# A nanobody interface with a PqqA binding protein

The target is a PqqA binding protein from Gammaproteobacteria: MNDLLTHELGLNTLLVDAQRVPAFNPMFRLQWEKAQDSYVLLYPEGMIKLNPSAGEILARVDGRQSEADITDALQQAFPEAGSLAGDVHEFMEVACEQNWIRFI

The starting nanobody, numbered sequentially along its chain, is: QVQLVESGGGLVQAGGSLRLSCAASRYVSLLNTPAWFRRAPGKEREFVAAIIGFARTTYYADSVKGRFTISRDHAKNTVSLQMNSLRPEDTAVYYCAIAGGYDDYDDPDAYDYWGQGTRVTVSA

The two are predicted to dock like this:
């Protein structure tokens, strides 16, 4: 497999995937937990304590904003972070693999 | 596969300061958790400090709060630990580590990538 072609296809996939719209799967609910000073992801058998950045990303998941919209909003909210598109994309892949979210 | 290289260790008198640095060989996402752990002679590794996310939220072990400061230079792909008011009990090998997950920061088993460590010796 040609490394240059693989890189170009990977970059194109990133740009195309950024138009996808994430939504929570019905069994998961995001909540701010004051006692833990963090976002948690609630489900019937328990909860998942989220690191702060995962929480900020998931707080913007509403079934209406695209991945690109969420990235733009995060870059405006945290301007010192710089470009977040790759980081948000990687997170969306993990969140989908964990069944926290789906794309509509 | 990320390689982590610590630097800045050495011998220092009690009350002194050292600054440790950890360089990563590849880009590390702001969503990953870089941390410092340490192992004193004859003891298990213990959590020292972590810095998480693009808001750079920091967490410290109680034994180092107020004396140590973790920081991250994302553009340079480095994480640092400023250690002030050092005590002989801070003598240890200090390890840089990065967790790949999104939910733990103080459990060493949650960390996938480890440096080789840098030795810090604090003399009385």
């Amino acid at each position: 497999m040609n490394d240059l072609l693989t890189h170009e296809l990977g970059l194109n996939t990133l740009l195309v995937d950024a138009q996808r719209v994430p939504a929570f799967n019905p069994m998961f609910r995001l909540q701010w937990e004051k006692a833990q000073d963090s976002y948690v992801l609630l489900y019937p058998e328990g909860m998942i304590k989220l690191n702060p950045s995962a929480g900020e990303i998931l707080a913007r998941v509403d079934g209406r904003q695209s991945e690109a919209d969420i990235t733009d909003a995060l870059q405006q909210a945290f301007p010192e972070a710089g470009s977040l598109a790759g980081d948000v994309h990687e997170f969306m892949e993990v969140a989908c693999e964990q069944n926290w979210i789906r794309f509509i | 596969q990320v390689q982590l290289v610590e630097s800045g260790g050495g011998l220092v008198q009690a009350g002194g300061s050292l600054r440790l640095s950890c360089a990563a060989s590849r880009y590390v996402s702001l969503l990953n958790t870089p941390a410092w752990f340490r192992r004193a002679p004859g003891k298990e590794r213990e959590f020292v400090a972590a810095i998480i996310g693009f808001a750079r939220t920091t967490y410290y072990a109680d034994s180092v709060k107020g004396r140590f400061t973790i920081s991250r230079d994302h553009a340079k792909n480095t994480v640092s630990l400023q250690m002030n008011s050092l005590r002989p009990e801070d003598t240890a090998v200090y390890y840089c580590a990065i967790a790949g997950g999104y939910d733990d920061y103080d459990d060493p088993d949650a960390y996938d990538y480890w440096g080789q460590g840098t030795r810090v010796t604090v003399s009385a």

Every structure and outcome here reflects a computed picture of the interface, with nothing measured at the bench.

## The CDR3 and CDR1 loops

The first mutant changes the binder's aspartate 103 to glutamate in CDR3, and the predicted effect is neutral. Aspartate only grazes the target's Lys49 and Asn51, and the longer glutamate adds an equally faint touch on Ile48. Nearby, binder Tyr102 gains contact with target Ala54, and binder Asp104 forms a salt bridge with target Lys49. These bring no net benefit, so the starting sequence remains the working design.

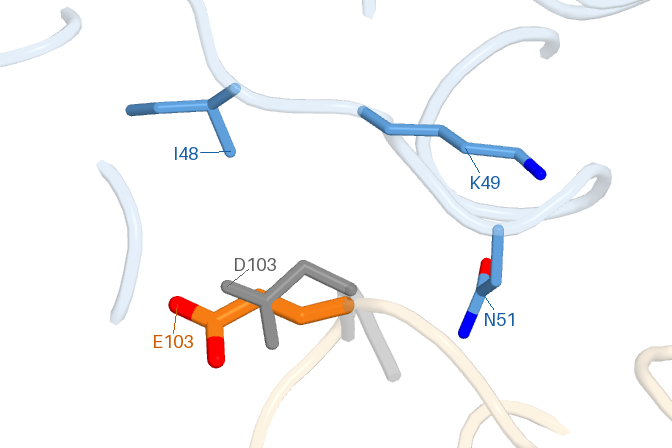
Aspartate 103 to glutamate beside target Ile48, Lys49 and Asn51, with the old side chain gray, the new one orange and the target's residues blue. These views use one predicted model apiece and draw its polar contacts as dashes; the text counts only contacts that most of the models share.

Changing leucine 30 to lysine in CDR1 has a positive predicted effect. Leucine simply rests on the target's Ala81. Lysine hydrogen bonds to the target backbone at Ala81 and Ser83, lies along Leu84 and Asp87, and makes a backbone hydrogen bond to Asp87. Its hydrocarbon stem and amine tip probably suit a loop offering both a greasy surface and backbone carbonyls. Lys30 joins the working design.

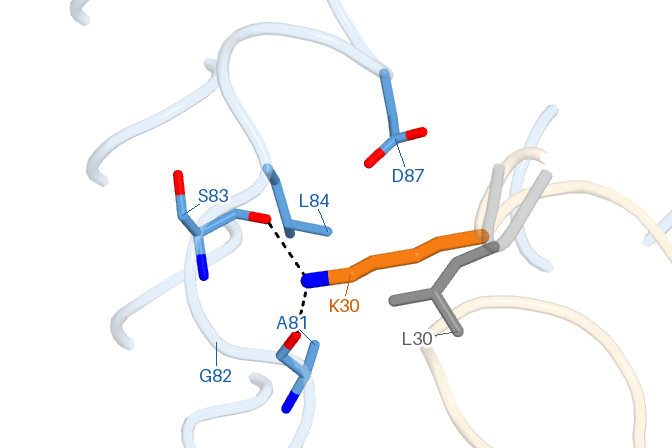
Leucine 30 to lysine, with target Ala81, Ser83, Leu84 and Asp87.

## Around the target's Phe78 and Ala81

For phenylalanine 54 to tryptophan in CDR2, the predicted effect is negative. The phenyl ring sits among the target's Ser53, Glu56, Ile57, Leu74, Phe78 and Leu84, a largely hydrophobic pocket. Tryptophan keeps most of this but trades Glu56 for Ala81, while binder Lys30 comes off target Leu84. The larger ring may crowd the site, and phenylalanine stays.

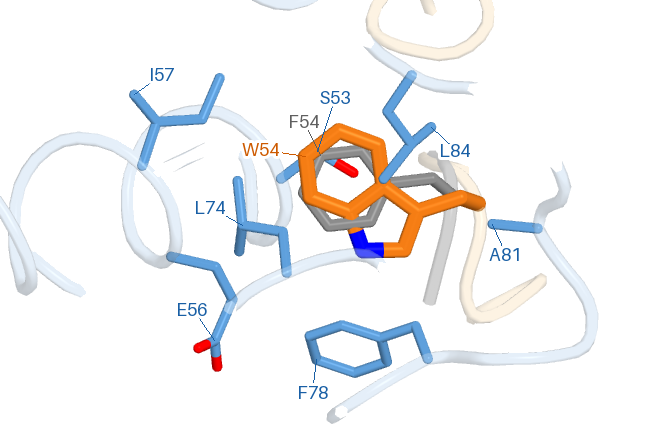
Phenylalanine 54 to tryptophan, among target Ile57, Leu74, Phe78 and Leu84.

Next door, alanine 55 to valine is positive in the prediction. Alanine reaches only the target's Phe78, whereas valine also covers Pro52 and Ser53 and makes a backbone hydrogen bond to Ser53. The branched side chain plausibly fills out the pocket's rim, and it is carried forward.

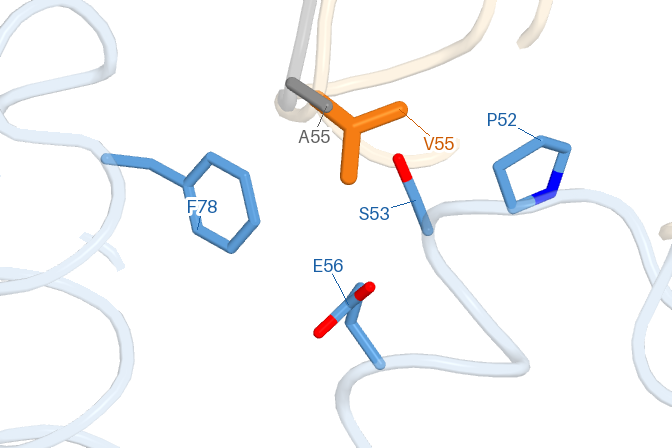
Alanine 55 to valine, with target Pro52, Ser53 and Phe78.

Back in CDR1, lysine 30 to tyrosine has a negative predicted effect. Tyrosine rests on target Ala81 and keeps the backbone hydrogen bond to Asp87, but gives up lysine's bonds to the Ala81 and Ser83 backbone and its packing along Leu84 and Asp87. The salt bridge from binder Asp104 to target Lys49 also goes. A rigid ring apparently cannot follow this loop as lysine does, so Lys30 is retained.

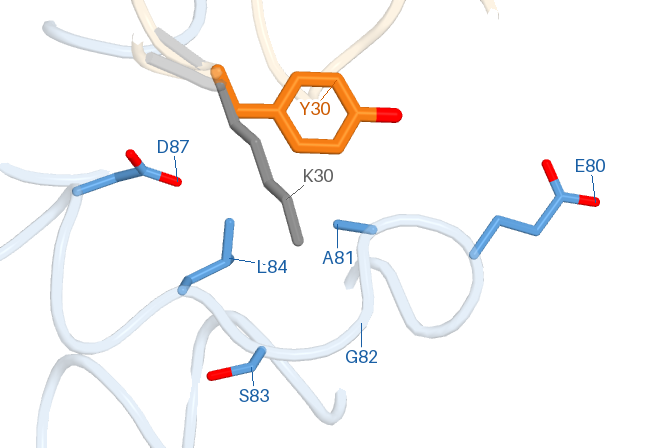
Lysine 30 to tyrosine, beside target Glu80 through Leu84 and Asp87.

With phenylalanine 54 to lysine, the predicted effect is strongly negative. The nanobody can no longer be placed reliably on the target, so there are no new contacts to interpret. The likely difficulty is burying a charge among the target's Ile57, Leu74, Phe78 and Leu84. The working design is unchanged.

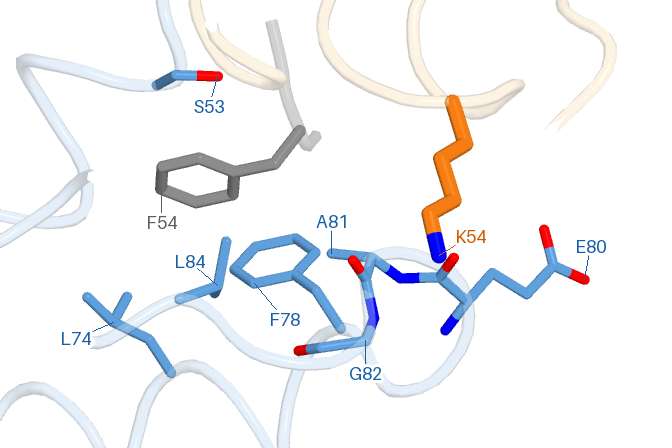
Phenylalanine 54 to lysine, with the mutant laid onto the earlier design's pose near target Leu74, Phe78 and Leu84.

## Along the target's Lys49 and Asn51

The next mutant combines leucine 31 to valine in CDR1 with glycine 101 to proline and aspartate 103 to glycine in CDR3, and its predicted effect is positive. Val31 keeps leucine's contacts with target Ile57, Asp87 and Phe91, adding Ser53, Ala54 and a backbone hydrogen bond to Asn51. Positions 101 and 103, which previously just skimmed the surface, now pair backbone to backbone with the target's Asn51 and Lys49 respectively, and the proline ring meets Phe91.

Around them, binder Thr33 gains a hydrogen bond to target Asn51, and binder Tyr102 shifts from target Phe91 to Ile48 and Leu50. CDR3 seems to settle alongside the target's chain like an added strand. This mutant alone cannot apportion the credit, and all three replacements enter the working design.

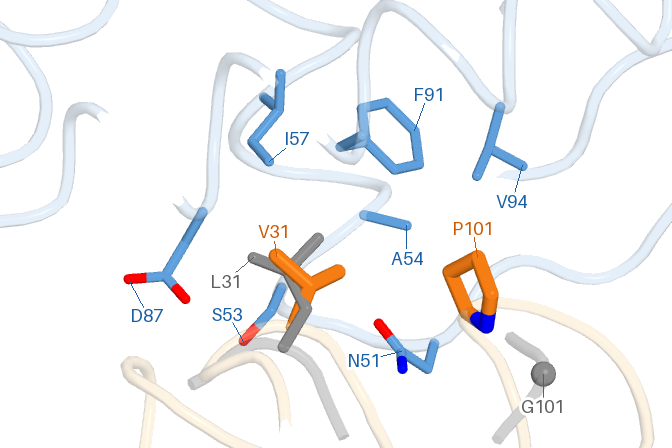
Leucine 31 to valine and glycine 101 to proline, with target Asn51, Ala54, Ile57 and Phe91.

Taking threonine 33 to isoleucine in CDR1 gives a negative predicted effect. Isoleucine still touches the target's Asn51, but has no hydroxyl to hydrogen bond with it. That amide presumably prefers a polar partner, and threonine is kept.

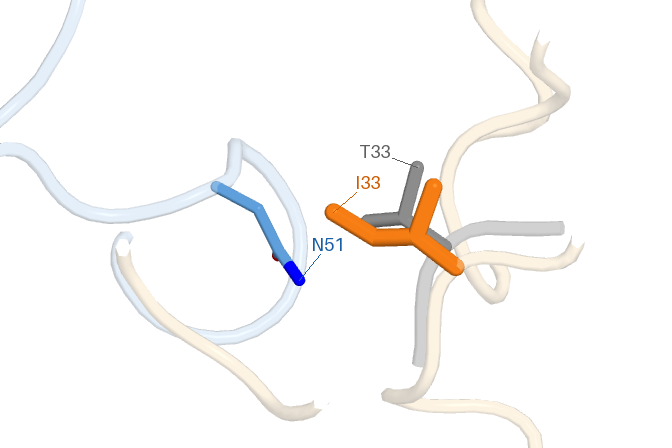
Threonine 33 to isoleucine, next to target Asn51.

Returning proline 101 to glycine also comes out negative in the prediction. Both the backbone pairing with target Asn51 and the contact with Phe91 disappear, leaving no persistent contact. Glycine has the backbone atoms to make that bond, so proline probably helps by holding the loop in shape as well as by supplying a nonpolar ring. Pro101 stays.

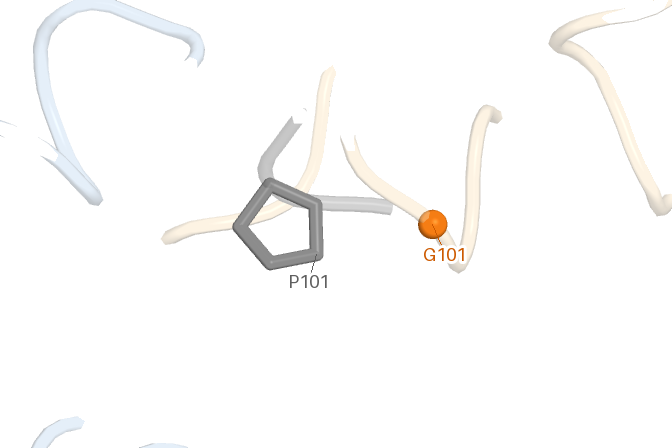
Proline 101 to glycine, with the old binder laid onto the new pose and no target residue close enough to draw.

## CDR2 and its neighbouring loops

Together, phenylalanine 54 to leucine, glycine 100 to serine and tyrosine 102 to glycine have a strongly negative predicted effect. Leu54 holds only the target's Ser53, Phe78 and Leu84, and Ser100 brushes target Asn51 just as glycine did. Without its ring, position 102 scarcely engages the hydrophobic patch of target Ile48, Leu50 and Trp100. Binder Val55 also loses target Ser53, and binder Val31 loses target Ala54. Thinning separate hydrophobic contacts at once may be the trouble, and the set is discarded.

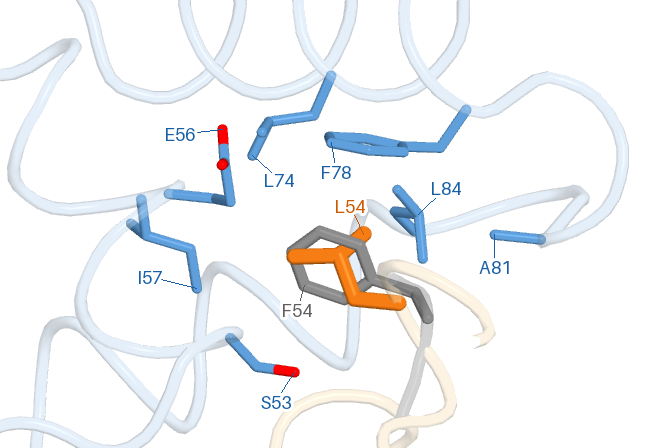
Phenylalanine 54 to leucine in the combined mutant, with target Ser53, Ile57, Phe78 and Leu84.

The predicted effect of arginine 56 to tyrosine in CDR2 is neutral. Arginine lies against the target's Glu80 and tyrosine against the adjacent Ala81, while binder Val31 slips from target Ser53 and Ala54. One peripheral contact seems about as useful as the other, and Arg56 remains.

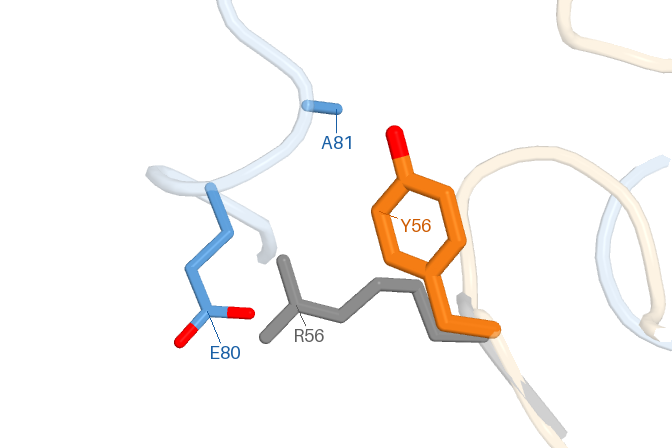
Arginine 56 to tyrosine, beside target Glu80 and Ala81.

When glycine 53 to glutamine, valine 55 to methionine and aspartate 104 to tyrosine come together, the predicted effect is negative. Gln53 finds no lasting partner. Met55 keeps target Pro52 and Phe78 and reaches Glu56, but loses Ser53 and its hydrogen bond. Tyr104 lies over target Lys49, Leu50 and Asn51 at the cost of the salt bridge. Elsewhere in the binder, Phe54 and Pro101 gain some packing while Tyr27 and Val31 lose some. The lost polar bonds may matter, but no single replacement can be blamed, and none is kept.

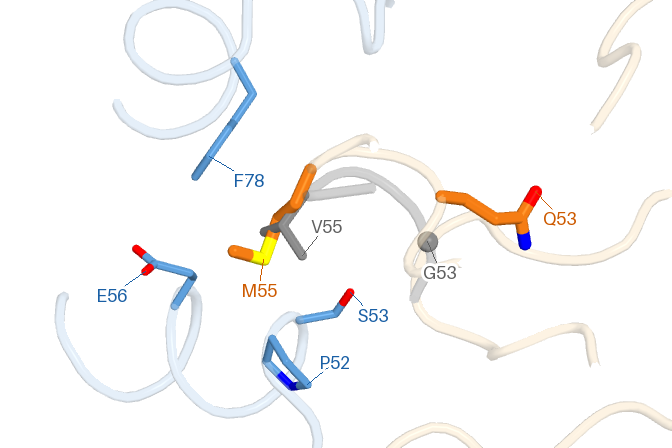
Valine 55 to methionine and glycine 53 to glutamine, with target Pro52, Ser53, Glu56 and Phe78.

In CDR1, serine 29 to proline is negative in the prediction. Either residue only grazes the target's Asp87 and Glu90, so direct contacts do not explain it. Binder Val31 does lose target Asp87, hinting that proline's restricted backbone disturbs the loop. Serine stays.

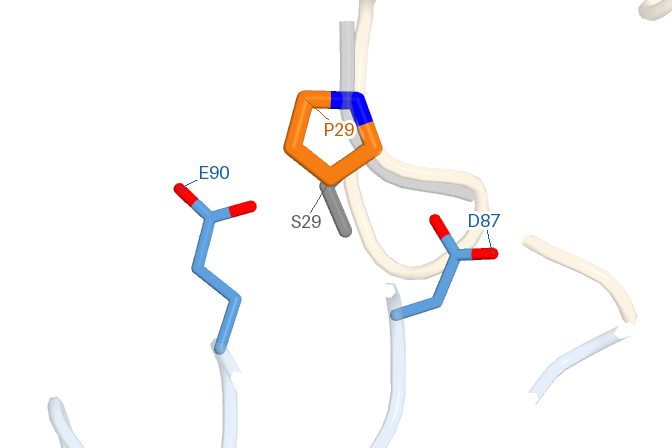
Serine 29 to proline, near target Asp87 and Glu90.

On its own, phenylalanine 54 to leucine has a neutral predicted effect. Leucine contacts target Ser53, Ile57, Phe78 and Leu84, giving up Glu56, Leu74 and the backbone hydrogen bond, and the binder's Lys30 and Val31 shed some packing. A smaller hydrophobe appears sufficient, although the working design keeps phenylalanine. The earlier combined mutant containing Leu54 therefore probably suffers from its CDR3 replacements, or from the combination.

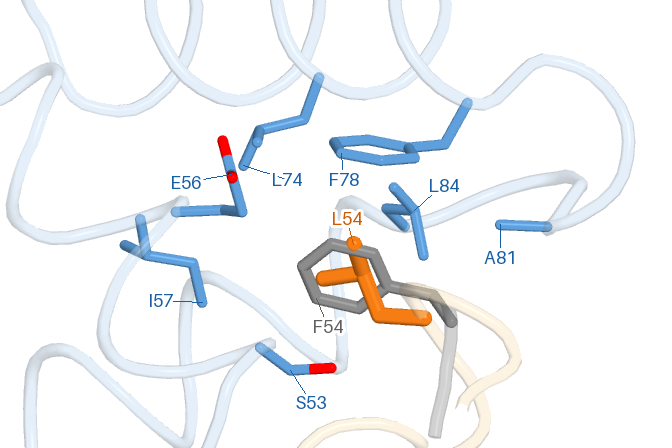
Phenylalanine 54 to leucine alone, among target Ile57, Leu74, Phe78 and Leu84.

Combining phenylalanine 54 to glutamine, tyrosine 59 to lysine and proline 101 to leucine produces a strongly negative predicted effect. No trustworthy arrangement of the complex emerges. The mutant offers the hydrophobic pocket a polar amide and removes the proline that pairs with target Asn51; binder Tyr59 had only skimmed target Pro52. The first two are plausible causes, though they cannot be separated here, and all three replacements are dropped.

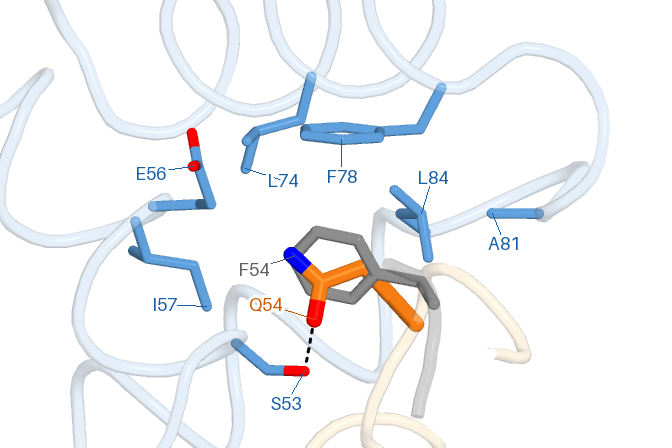
Phenylalanine 54 to glutamine, with target Ser53, Ile57, Leu74, Phe78 and Leu84.

## Around the target's Pro52, Ser53 and Glu80

Reverting valine 55 to alanine is neutral in the prediction. Alanine again touches only target Phe78, while binder Phe54 picks up target Ala81 and binder Val31 loses target Ser53 and Ala54. Valine's earlier advantage thus seems to depend on context, perhaps mattering less once CDR3 pairs with the target backbone. The working design retains Val55.

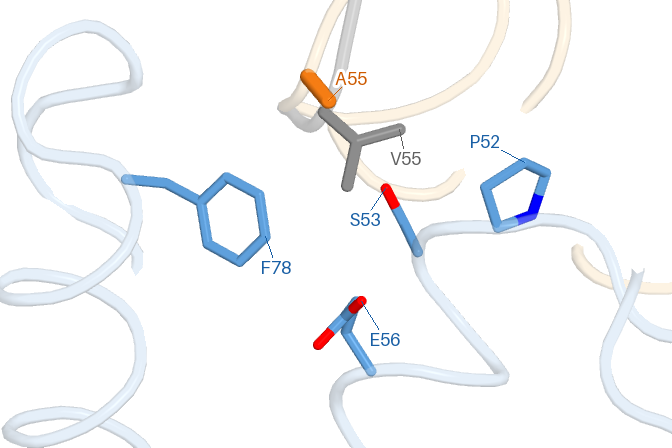
Valine 55 to alanine, with target Pro52, Ser53 and Phe78.

For valine 31 to glycine, the predicted effect is strongly negative. Valine nestles between target helices, against Ser53, Ala54 and Ile57 on one side and Asp87 and Phe91 on the other. Glycine loses that packing and the backbone hydrogen bond to Asn51. Binder Pro101 gains a hydrogen bond to target Asn51, but the binder's Tyr27 and Tyr102 lose packing against target Asp87 and Ile48 respectively. An unfilled hollow and a looser loop are the likely costs, so valine stays.

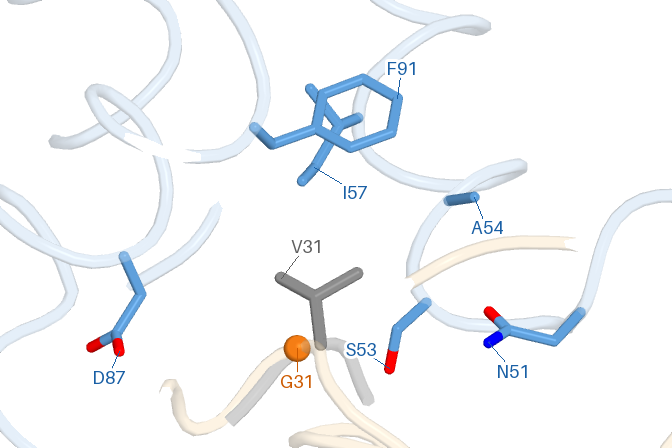
Valine 31 to glycine, with target Asn51, Ala54, Ile57, Asp87 and Phe91.

Changing isoleucine 52 to leucine in CDR2 has a neutral predicted effect. Both isomers lie against the target's Asn51 and Pro52, with some reshuffling of contacts at the binder's Val31 and Phe54. Where the side chain branches seems unimportant, and Ile52 is left in place.

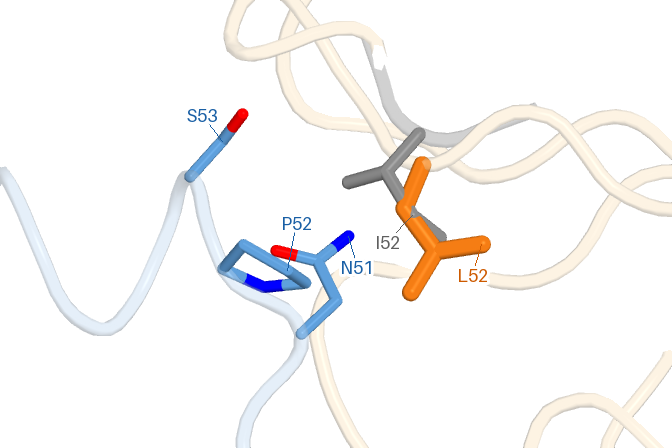
Isoleucine 52 to leucine, beside target Asn51, Pro52 and Ser53.

With arginine 56 to glutamate, the predicted effect is again neutral. The contact with target Glu80 disappears and nothing stable takes its place. Since even charge reversal is tolerated, that contact probably contributes little. The working design keeps arginine.

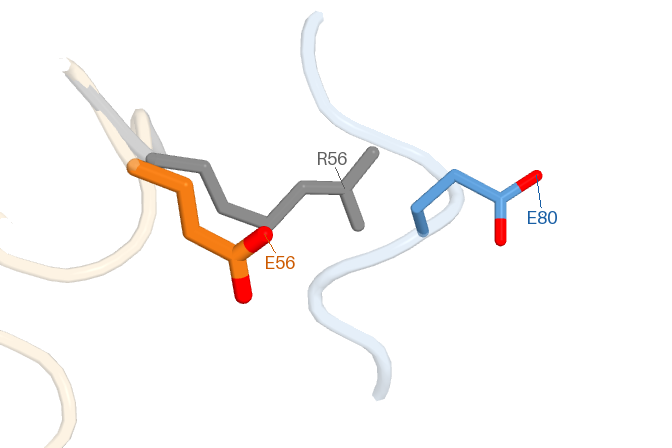
Arginine 56 to glutamate, near target Glu80.

## The whole interface

The best design of the series carries Lys30, Val31, Val55, Pro101 and Gly103. Relative to the start, their combined predicted effect is strongly positive, and the interface is modelled with confidence.

Its sequence is: QVQLVESGGGLVQAGGSLRLSCAASRYVSKVNTPAWFRRAPGKEREFVAAIIGFVRTTYYADSVKGRFTISRDHAKNTVSLQMNSLRPEDTAVYYCAIAGPYGDYDDPDAYDYWGQGTRVTVSA

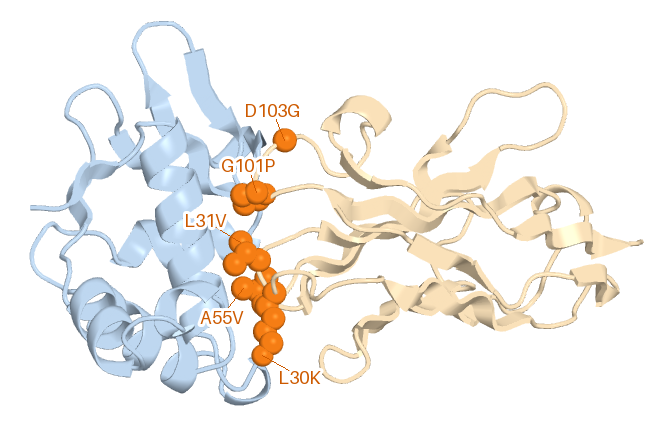
The whole final complex, with the target pale blue, the binder pale orange and the side chains that differ from the start as orange spheres.

The predictions favor hydrophobic anchors at binder positions 31 and 54: a side chain such as valine against the target's Ile57 and Phe91, and phenylalanine or leucine in the pocket by its Phe78 and Leu84. Around these, they favor lysine at 30 to bond with the target's loop backbone, threonine at 33 to partner its Asn51, and proline at 101 to pair with that residue's backbone. The binder's Tyr102, Gly103 and Asp104 add aromatic packing, backbone pairing and a salt bridge, though their individual worth is less certain.

Binder positions 52, 55 and 56 leave some freedom. What the predictions disfavor is lysine or the bulk of tryptophan at 54, glycine at 31 or 101, tyrosine at 30, isoleucine in place of the hydrogen-bonding threonine at 33, and proline at 29.